# Side-chain replacements in a minibinder against a SiaC family protein

The target was the SiaC family regulatory phosphoprotein domain-containing protein from Cytophagales.

Target sequence: MKSIFIKQTNKSPEVNFNYDTGELKITGNSLVQNSYEFYTPLLEWIDDYVRAPKAKNTKVYIKVVYFTTDASGFFIKILKRLEQLAMANHLVIIKWYYEEGDVDMRETISMFKSLVPQLNLEPIVVKEVF

Starting minibinder: DEDRERYREKVASRIFLRVLVFLYNYLRVYDFDFFDDLDFSAYFDDDGTLHISVNDYRFRFDIPWYEDEDGDLVADLDEGSASFRFRVEPRR

Computed backbone of the complex, before any changes:
Amino acid sequence: MKSIFIKQTNKSPEVNFNYDTGELKITGNSLVQNSYEFYTPLLEWIDDYVRAPKAKNTKVYIKVVYFTTDASGFFIKILKRLEQLAMANHLVIIKWYYEEGDVDMRETISMFKSLVPQLNLEPIVVKEVF
Amino acid sequence: DEDRERYREKVASRIFLRVLVFLYNYLRVYDFDFFDDLDFSAYFDDDGTLHISVNDYRFRFDIPWYEDEDGDLVADLDEGSASFRFRVEPRR
């Protein structure tokens, strides 16, 4: 199974999903006009990964401070797949970075966390996300 | 107006997530698979009403926007037991 890399643009995040290491990274803001087109291949990759992960552990790093409603929906779909993996006794740790003082993002991460209660989703406060 | 549209999209995203949290708590014992394959949309109509659909559920929100004394765009959606309460930070 191949790793996936998508270069960051002004409207879309960088995506680096490494099949061999189990390190999954999303960095940048999601302002894509067609979220379905951008995220569907990522969701399909995640489906394949969780069915047969190579890595012993899965570590996810999220550095996104703004995204559209459509992107939020795809994030939930991805997180639900990772929650299923975690429930199958695979260690999954998700670190979602947010900037100190960004009350909106802290609350947003909290809402995502409540939707995936079996998932270790850790909000990480930093001075600057980017 | 691009800044205003960006802030309205931020408000829509937060309301959408609140709708999902509400549905999750409402449906957790009745429909275990509901969140496995979400069919969702959210948009503002010409009157400024926010329309959200999640699978077979439909929601409408009339958002009372106002500008405060400092010029910040504010939306307060505290509306009873089924309502949401949040505040949109100023653009600047």

All structures and outcomes described here were predicted, with no affinity measurements behind them.

## Trial 1: phenylalanine 35 to glutamate, phenylalanine 40 to lysine

Charged residues replaced two binder rings: Phe35 in helix 2, which lay against target Lys80, and Phe40 in strand 1, which covered target Asp70, Gly73 and Phe74. The variant ranked far worse than the starting design. It could not be placed confidently on the target, perhaps because the charges were costly to bury where the rings had been. The starting design remained the parent sequence, the best so far and the basis of the next trial.

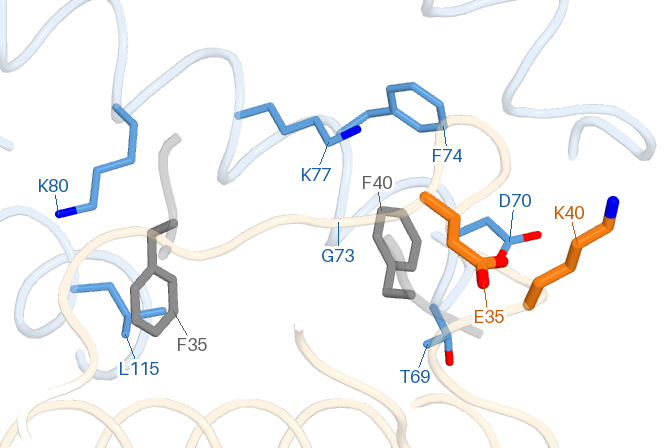
Phenylalanine 35 to glutamate and phenylalanine 40 to lysine, overlaid on the earlier pose, with old side chains gray, new ones orange and target residues, including Phe74 and Lys80, blue. Only one of the repeated predictions is pictured each time, with dashes for its possible hydrogen bonds; the description keeps to bonds found in a majority of the models.

## Trial 2: phenylalanine 35 to leucine, phenylalanine 40 to leucine

The same rings, resting on target Lys80 and the patch around Gly73, both became leucine. Predicted affinity decreased. Binder Leu35 still reached target Lys80, but Leu40 left the patch for target Thr69. Despite a new salt bridge from binder Asp36 to target Arg81, smaller hydrophobic residues apparently could not stand in for both rings.

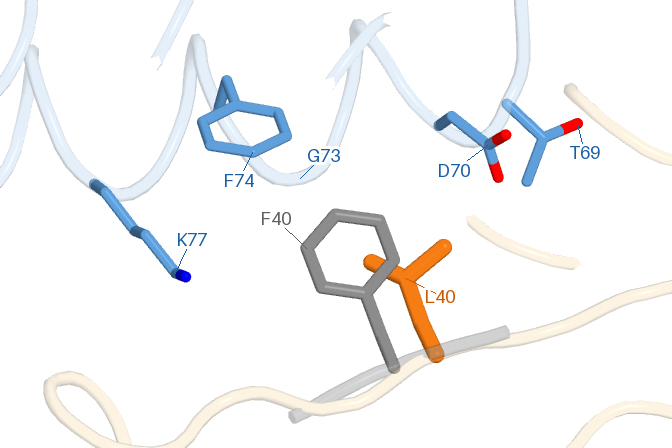
Phenylalanine 40 to leucine, beside target Thr69, Asp70, Gly73 and Phe74.

## Trial 3: glutamate 9 to arginine, arginine 14 to proline

In binder helix 1, Glu9 had touched target Thr68 and hydrogen-bonded to the backbone and side chain of Thr69, while Arg14 formed salt bridges with target Asp104 and Glu107. The double replacement ranked worse. Arg9 lay against target Leu31 and Thr68, and Pro14 only grazed target Met111. Both sets of polar bonds were gone, and proline may also have strained the helix.

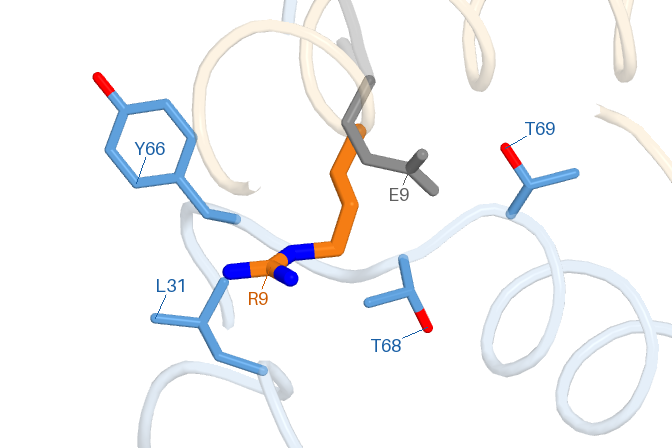
Glutamate 9 to arginine, near target Leu31, Tyr66, Thr68 and Thr69.

## Trial 4: glutamate 89 to leucine

Binder Glu89 occupied a loop with no persistent target contact. Replacing it with leucine left predicted affinity essentially unchanged, presumably because leucine also stayed clear of the interface. The parent sequence was retained.

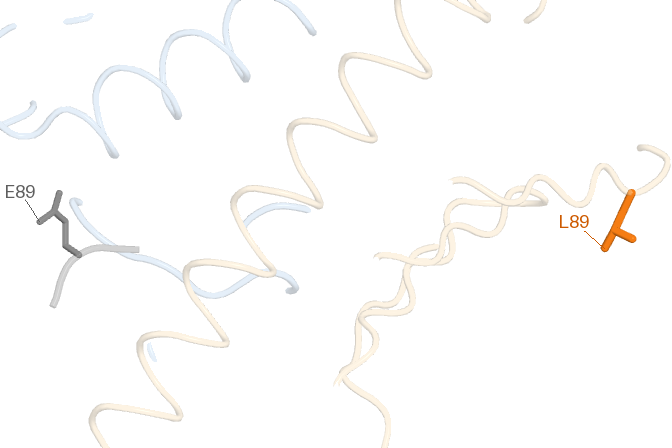
Glutamate 89 to leucine, with the old binder overlaid on the new pose and no target residue nearby.

## Trial 5: phenylalanine 16 to threonine

From helix 1, binder Phe16 spanned target Thr69, Ser72 and Gly73. With threonine there, the design ranked worse. Only the Thr69 contact survived, and binder Phe40 slipped off target Asp70 and Phe74. Glycine leaves room on a helix surface, which a broad ring probably filled better than a short, polar side chain.

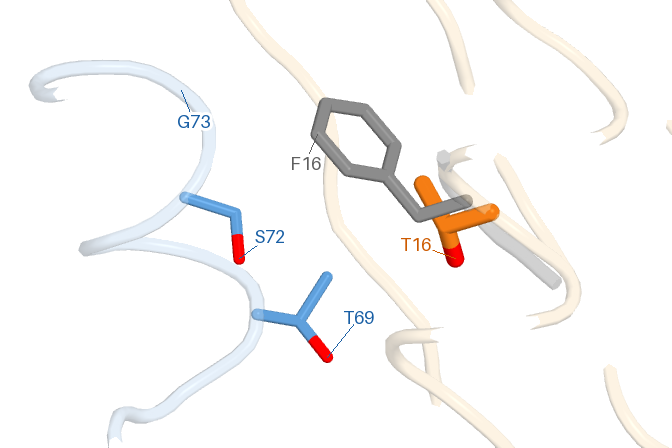
Phenylalanine 16 to threonine, facing target Thr69, Ser72 and Gly73.

## Trial 6: alanine 12 to serine, tyrosine 24 to glutamine

Both positions lay in binder helix 1, where Ala12 brushed target Thr69 and Tyr24 rested on target Leu115 and Pro117. Predicted affinity increased, and the variant became the parent sequence. Ser12 hydrogen-bonded to Thr69, while Gln24 stayed against Leu115 and bonded to its backbone and to target Lys80. The added hydrogen bonds plausibly helped, although neither replacement was tested alone.

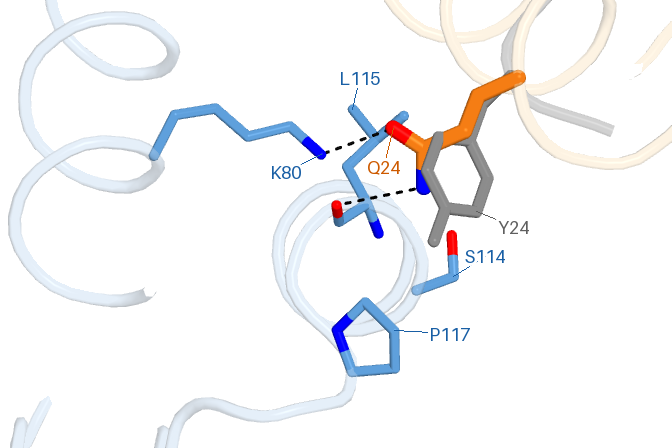
Tyrosine 24 to glutamine, among target Lys80, Ser114, Leu115 and Pro117.

## Trial 7: leucine 17 to valine

Leu17, in binder helix 1, nestled against target Met111 and Phe112. Shortening it to valine decreased predicted affinity. Valine kept both partners, but binder Gln24 lost its hydrogen bond to target Lys80, and binder Leu38 lost its hold on target Lys77. The shorter side chain may have altered how the whole binder sat.

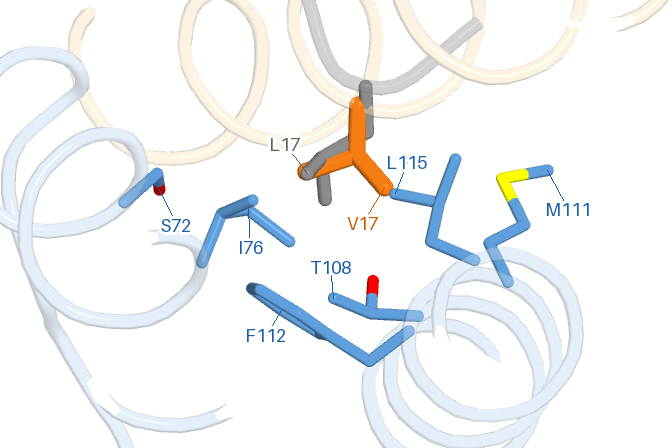
Leucine 17 to valine, near target Ile76, Met111 and Phe112.

## Trial 8: glutamate 9 to lysine, aspartate 36 to leucine

Binder Glu9 had hydrogen-bonded to target Thr69, and the backbone of Asp36, in helix 2, to target Arg81. This pair of replacements ranked far worse, and no reliable binding arrangement emerged. Like arginine, lysine cannot accept the hydrogen bonds that glutamate did, which suggested a shared cause with trial 3, though Leu36 may have contributed.

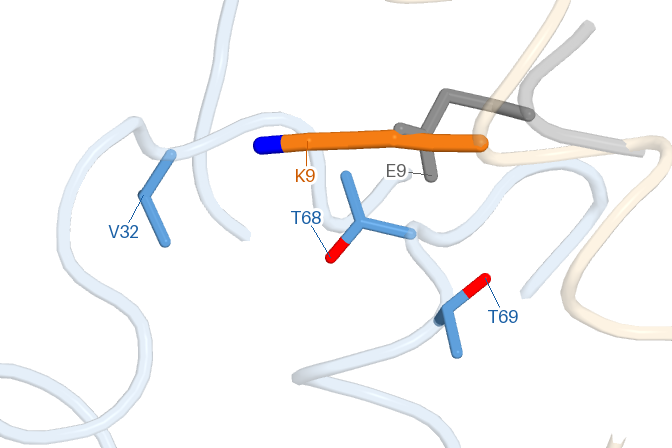
Glutamate 9 to lysine, with target Val32, Thr68 and Thr69.

## Trial 9: arginine 28 to serine

Serine replaced Arg28, a binder loop residue without a regular target partner. The ranking hardly moved, and the parent sequence stood. Ser28 found no partner either, and the loss of a contact between binder Phe35 and target Ile76 seemed to cost little.

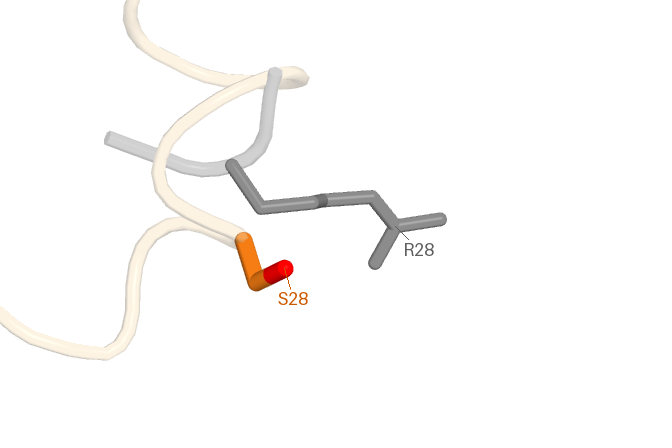
Arginine 28 to serine, with no target residue close enough to show.

## Trial 10: aspartate 36 to alanine

Binder Asp36, bonded through its backbone to target Arg81, was now changed alone. The alanine variant ranked better and was carried forward. The backbone bond persisted, binder Asp37 gained a salt bridge to Arg81, and binder Leu38 reached target Ile76. Removing one of two adjacent carboxylates may have let this segment settle more favorably. Other contacts disappeared, however, including the bond from binder Gln24 to target Lys80, so the explanation remained partial.

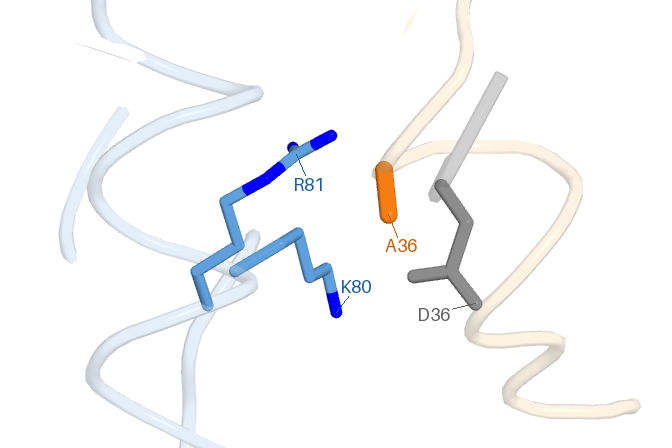
Aspartate 36 to alanine, beside target Lys80 and Arg81.

## Trial 11: serine 12 to leucine, leucine 38 to tyrosine

Binder Ser12 had hydrogen-bonded to target Thr69, while loop residue Leu38 touched target Ile76 and bonded through its backbone to Lys77. Predicted affinity decreased sharply. Leu12 and Tyr38 merely skimmed Thr69 and Lys77, respectively, and binder Phe40 lost target Asp70 and Gly73. One or both larger side chains probably displaced the binder.

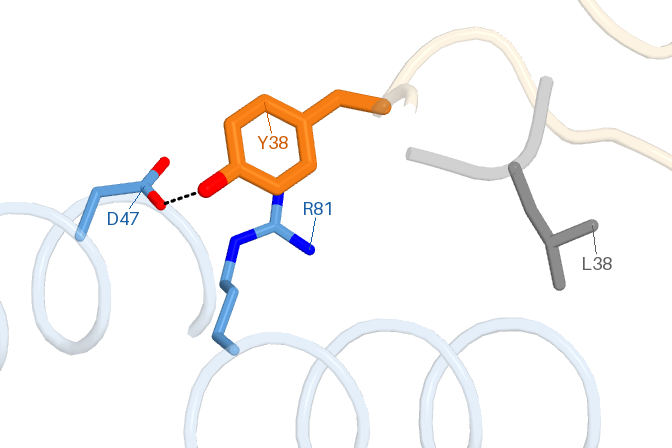
Leucine 38 to tyrosine, with the old binder overlaid on the new pose near target Asp47 and Arg81.

## Trial 12: valine 21 to isoleucine

Val21 of binder helix 1 contacted target Leu115. Isoleucine ranked about level with it and was not adopted. The longer side chain also reached target Met111, suggesting that there was room here but little to gain from filling it.

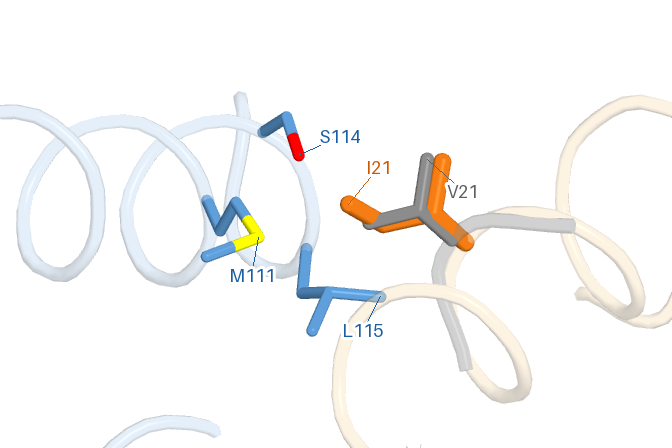
Valine 21 to isoleucine, facing target Met111, Ser114 and Leu115.

## Trial 13: arginine 6 to serine, phenylalanine 40 to isoleucine

Binder Arg6, in helix 1, lightly touched target Tyr66, whereas Phe40 lay across target Asp70, Gly73, Phe74 and Lys77. Together the replacements ranked worse. Ser6 made no lasting contact, and Ile40 reached only target Thr69 and Asp70. As with leucine earlier, a branched side chain seemed unable to cover the ring's patch, although the effect of Ser6 could not be separated.

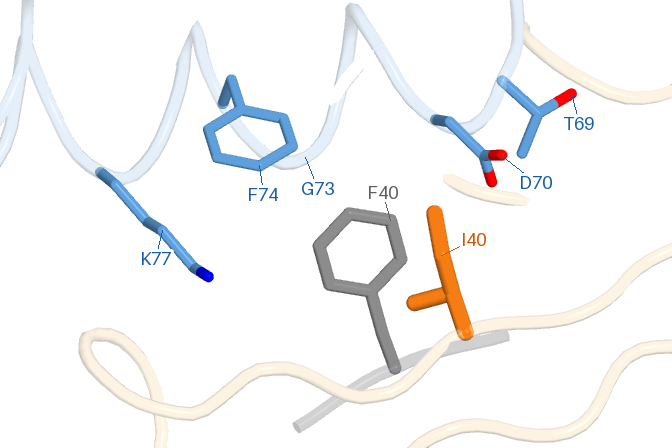
Phenylalanine 40 to isoleucine, near target Thr69, Asp70, Gly73, Phe74 and Lys77.

## Trial 14: leucine 20 to phenylalanine, arginine 91 to serine

In the binder, Leu20 of helix 1 met target Leu115, and loop residue Arg91 had no stable target contact. A decrease in predicted affinity followed their replacement. Ser91 remained unengaged and Phe20 added target Ile76, but binder Leu38 lost Ile76 and binder Asp37 lost its salt bridge. The ring may have crowded that loop, though gains elsewhere left the contacts inconclusive.

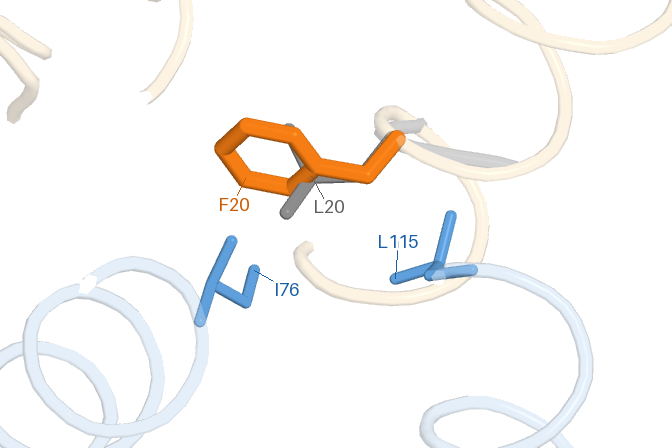
Leucine 20 to phenylalanine, with target Ile76 and Leu115.

## Trial 15: serine 13 to threonine, tyrosine 66 to phenylalanine

Binder Ser13, in helix 1, hydrogen-bonded to target Ser72 and, through its backbone, to Thr69. The binder's own Tyr66, in strand 4, lay outside the interface. The variant ranked better, and both replacements entered the parent sequence. Thr13 kept its backbone bond and exchanged Ser72 for bonds to the backbone and side chain of Thr69, while binder Glu9 gained contact with target Tyr66. A closer fit around Thr69 was a plausible cause, but binder Phe66, still away from the target, could have helped indirectly.

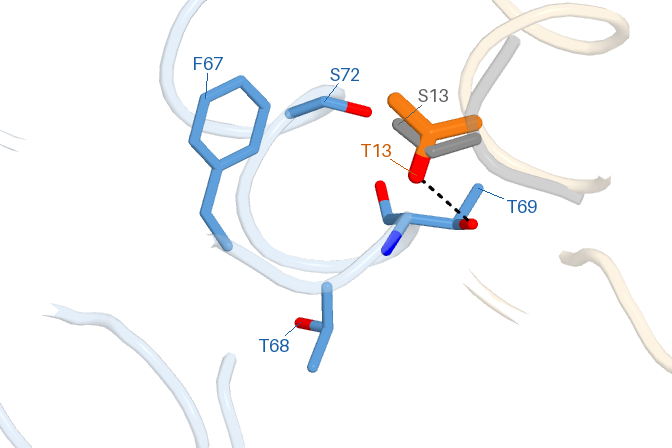
Serine 13 to threonine, beside target Phe67, Thr68, Thr69 and Ser72.

## Trial 16: leucine 20 to methionine, valine 21 to isoleucine

Binder Leu20 now contacted target Ile76 and Leu115, and Val21 shared Leu115. Predicted affinity stayed about the same, so neither replacement was kept. Met20 retained both partners and Ile21 again added target Met111, while binder Asp37 lost its salt bridge. This hydrophobic surface appeared to tolerate similar nonaromatic side chains.

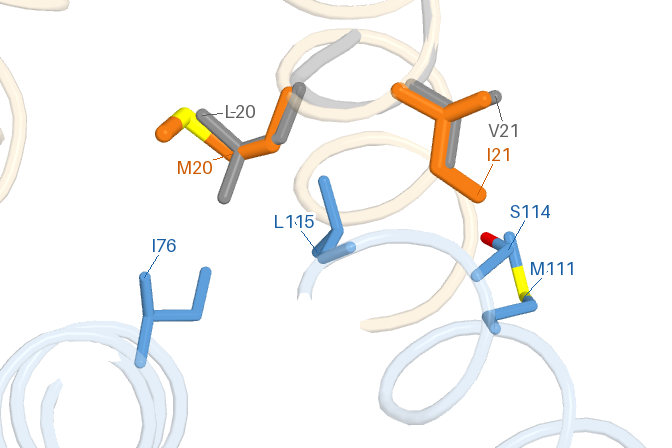
Leucine 20 to methionine and valine 21 to isoleucine, near target Ile76, Met111 and Leu115.

## Trial 17: arginine 6 to phenylalanine, serine 41 to aspartate

Binder Arg6 by now lay along target Leu31 and Tyr66, while Ser41, in strand 1, had no consistent partner. The variant ranked alongside the parent sequence and did not replace it. Phe6 kept only Tyr66, and Asp41 approached the similarly charged target Asp70. A new salt bridge from binder Lys10 to target Asp104 may have offset any cost.

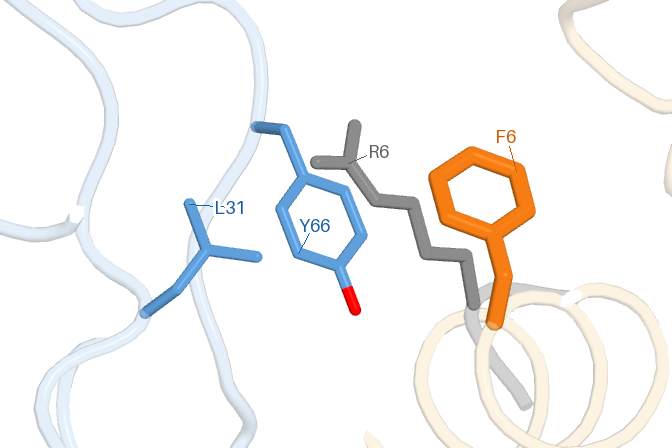
Arginine 6 to phenylalanine, beside target Leu31 and Tyr66.

## Trial 18: arginine 14 to lysine, leucine 20 to methionine

Binder Arg14 paired with target Asp104 and Glu107 and touched Met111, while Leu20 sat against target Ile76 and Leu115. There was no clear change in predicted affinity, and the parent sequence was kept. Lys14 lost Met111 but preserved both salt bridges, and Met20 held leucine's contacts. Positive charge at position 14 thus seemed to matter more than which residue supplied it.

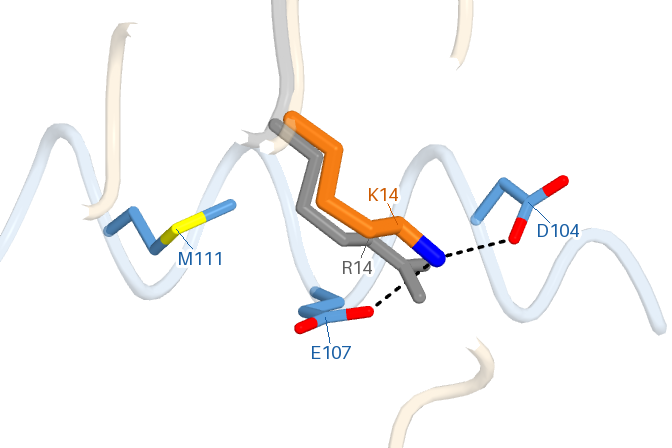
Arginine 14 to lysine, facing target Asp104, Glu107 and Met111.

## The final design and the target's preferences

The best design, from trial 15, had this sequence: DEDRERYREKVSTRIFLRVLVFLQNYLRVYDFDFFADLDFSAYFDDDGTLHISVNDYRFRFDIPWFEDEDGDLVADLDEGSASFRFRVEPRR

It carried alanine 12 to serine, serine 13 to threonine, tyrosine 24 to glutamine, aspartate 36 to alanine and tyrosine 66 to phenylalanine. It ranked far better than the start, and its interface was predicted with confidence.

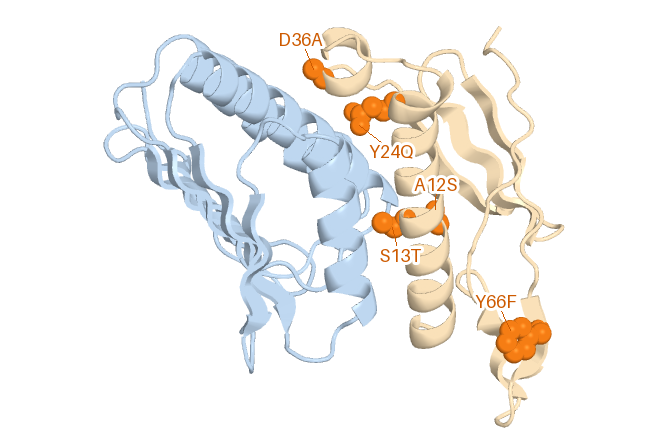
The final complex, with the target pale blue, the binder pale orange and side chains that differ from the start as orange spheres.

Along binder helix 1, the predictions favored hydrogen-bonding residues around target Thr69: glutamate at 9, serine at 12 and threonine at 13. They also favored a positive charge at 14, facing target Asp104 and Glu107, and glutamine at 24, near the backbone of target Ser114 and Leu115. These preferences came from paired replacements. Single replacements supported phenylalanine at 16, over target Gly73, and leucine at 17, against target Met111 and Phe112. Binder position 20 accepted leucine or methionine, and position 21 valine or isoleucine.

Beyond that helix, the favored binder had alanine at 36, leucine at 38 and phenylalanines at 35 and 40, the latter lying across target Gly73 and Phe74. Designs ranked worse when they shrank binder residues 16, 17 or 40, charged 35 and 40, reversed the charge at 9, placed proline at 14, or introduced bulkier residues at 12, 20 or 38, although most of these changes were also tested only in pairs.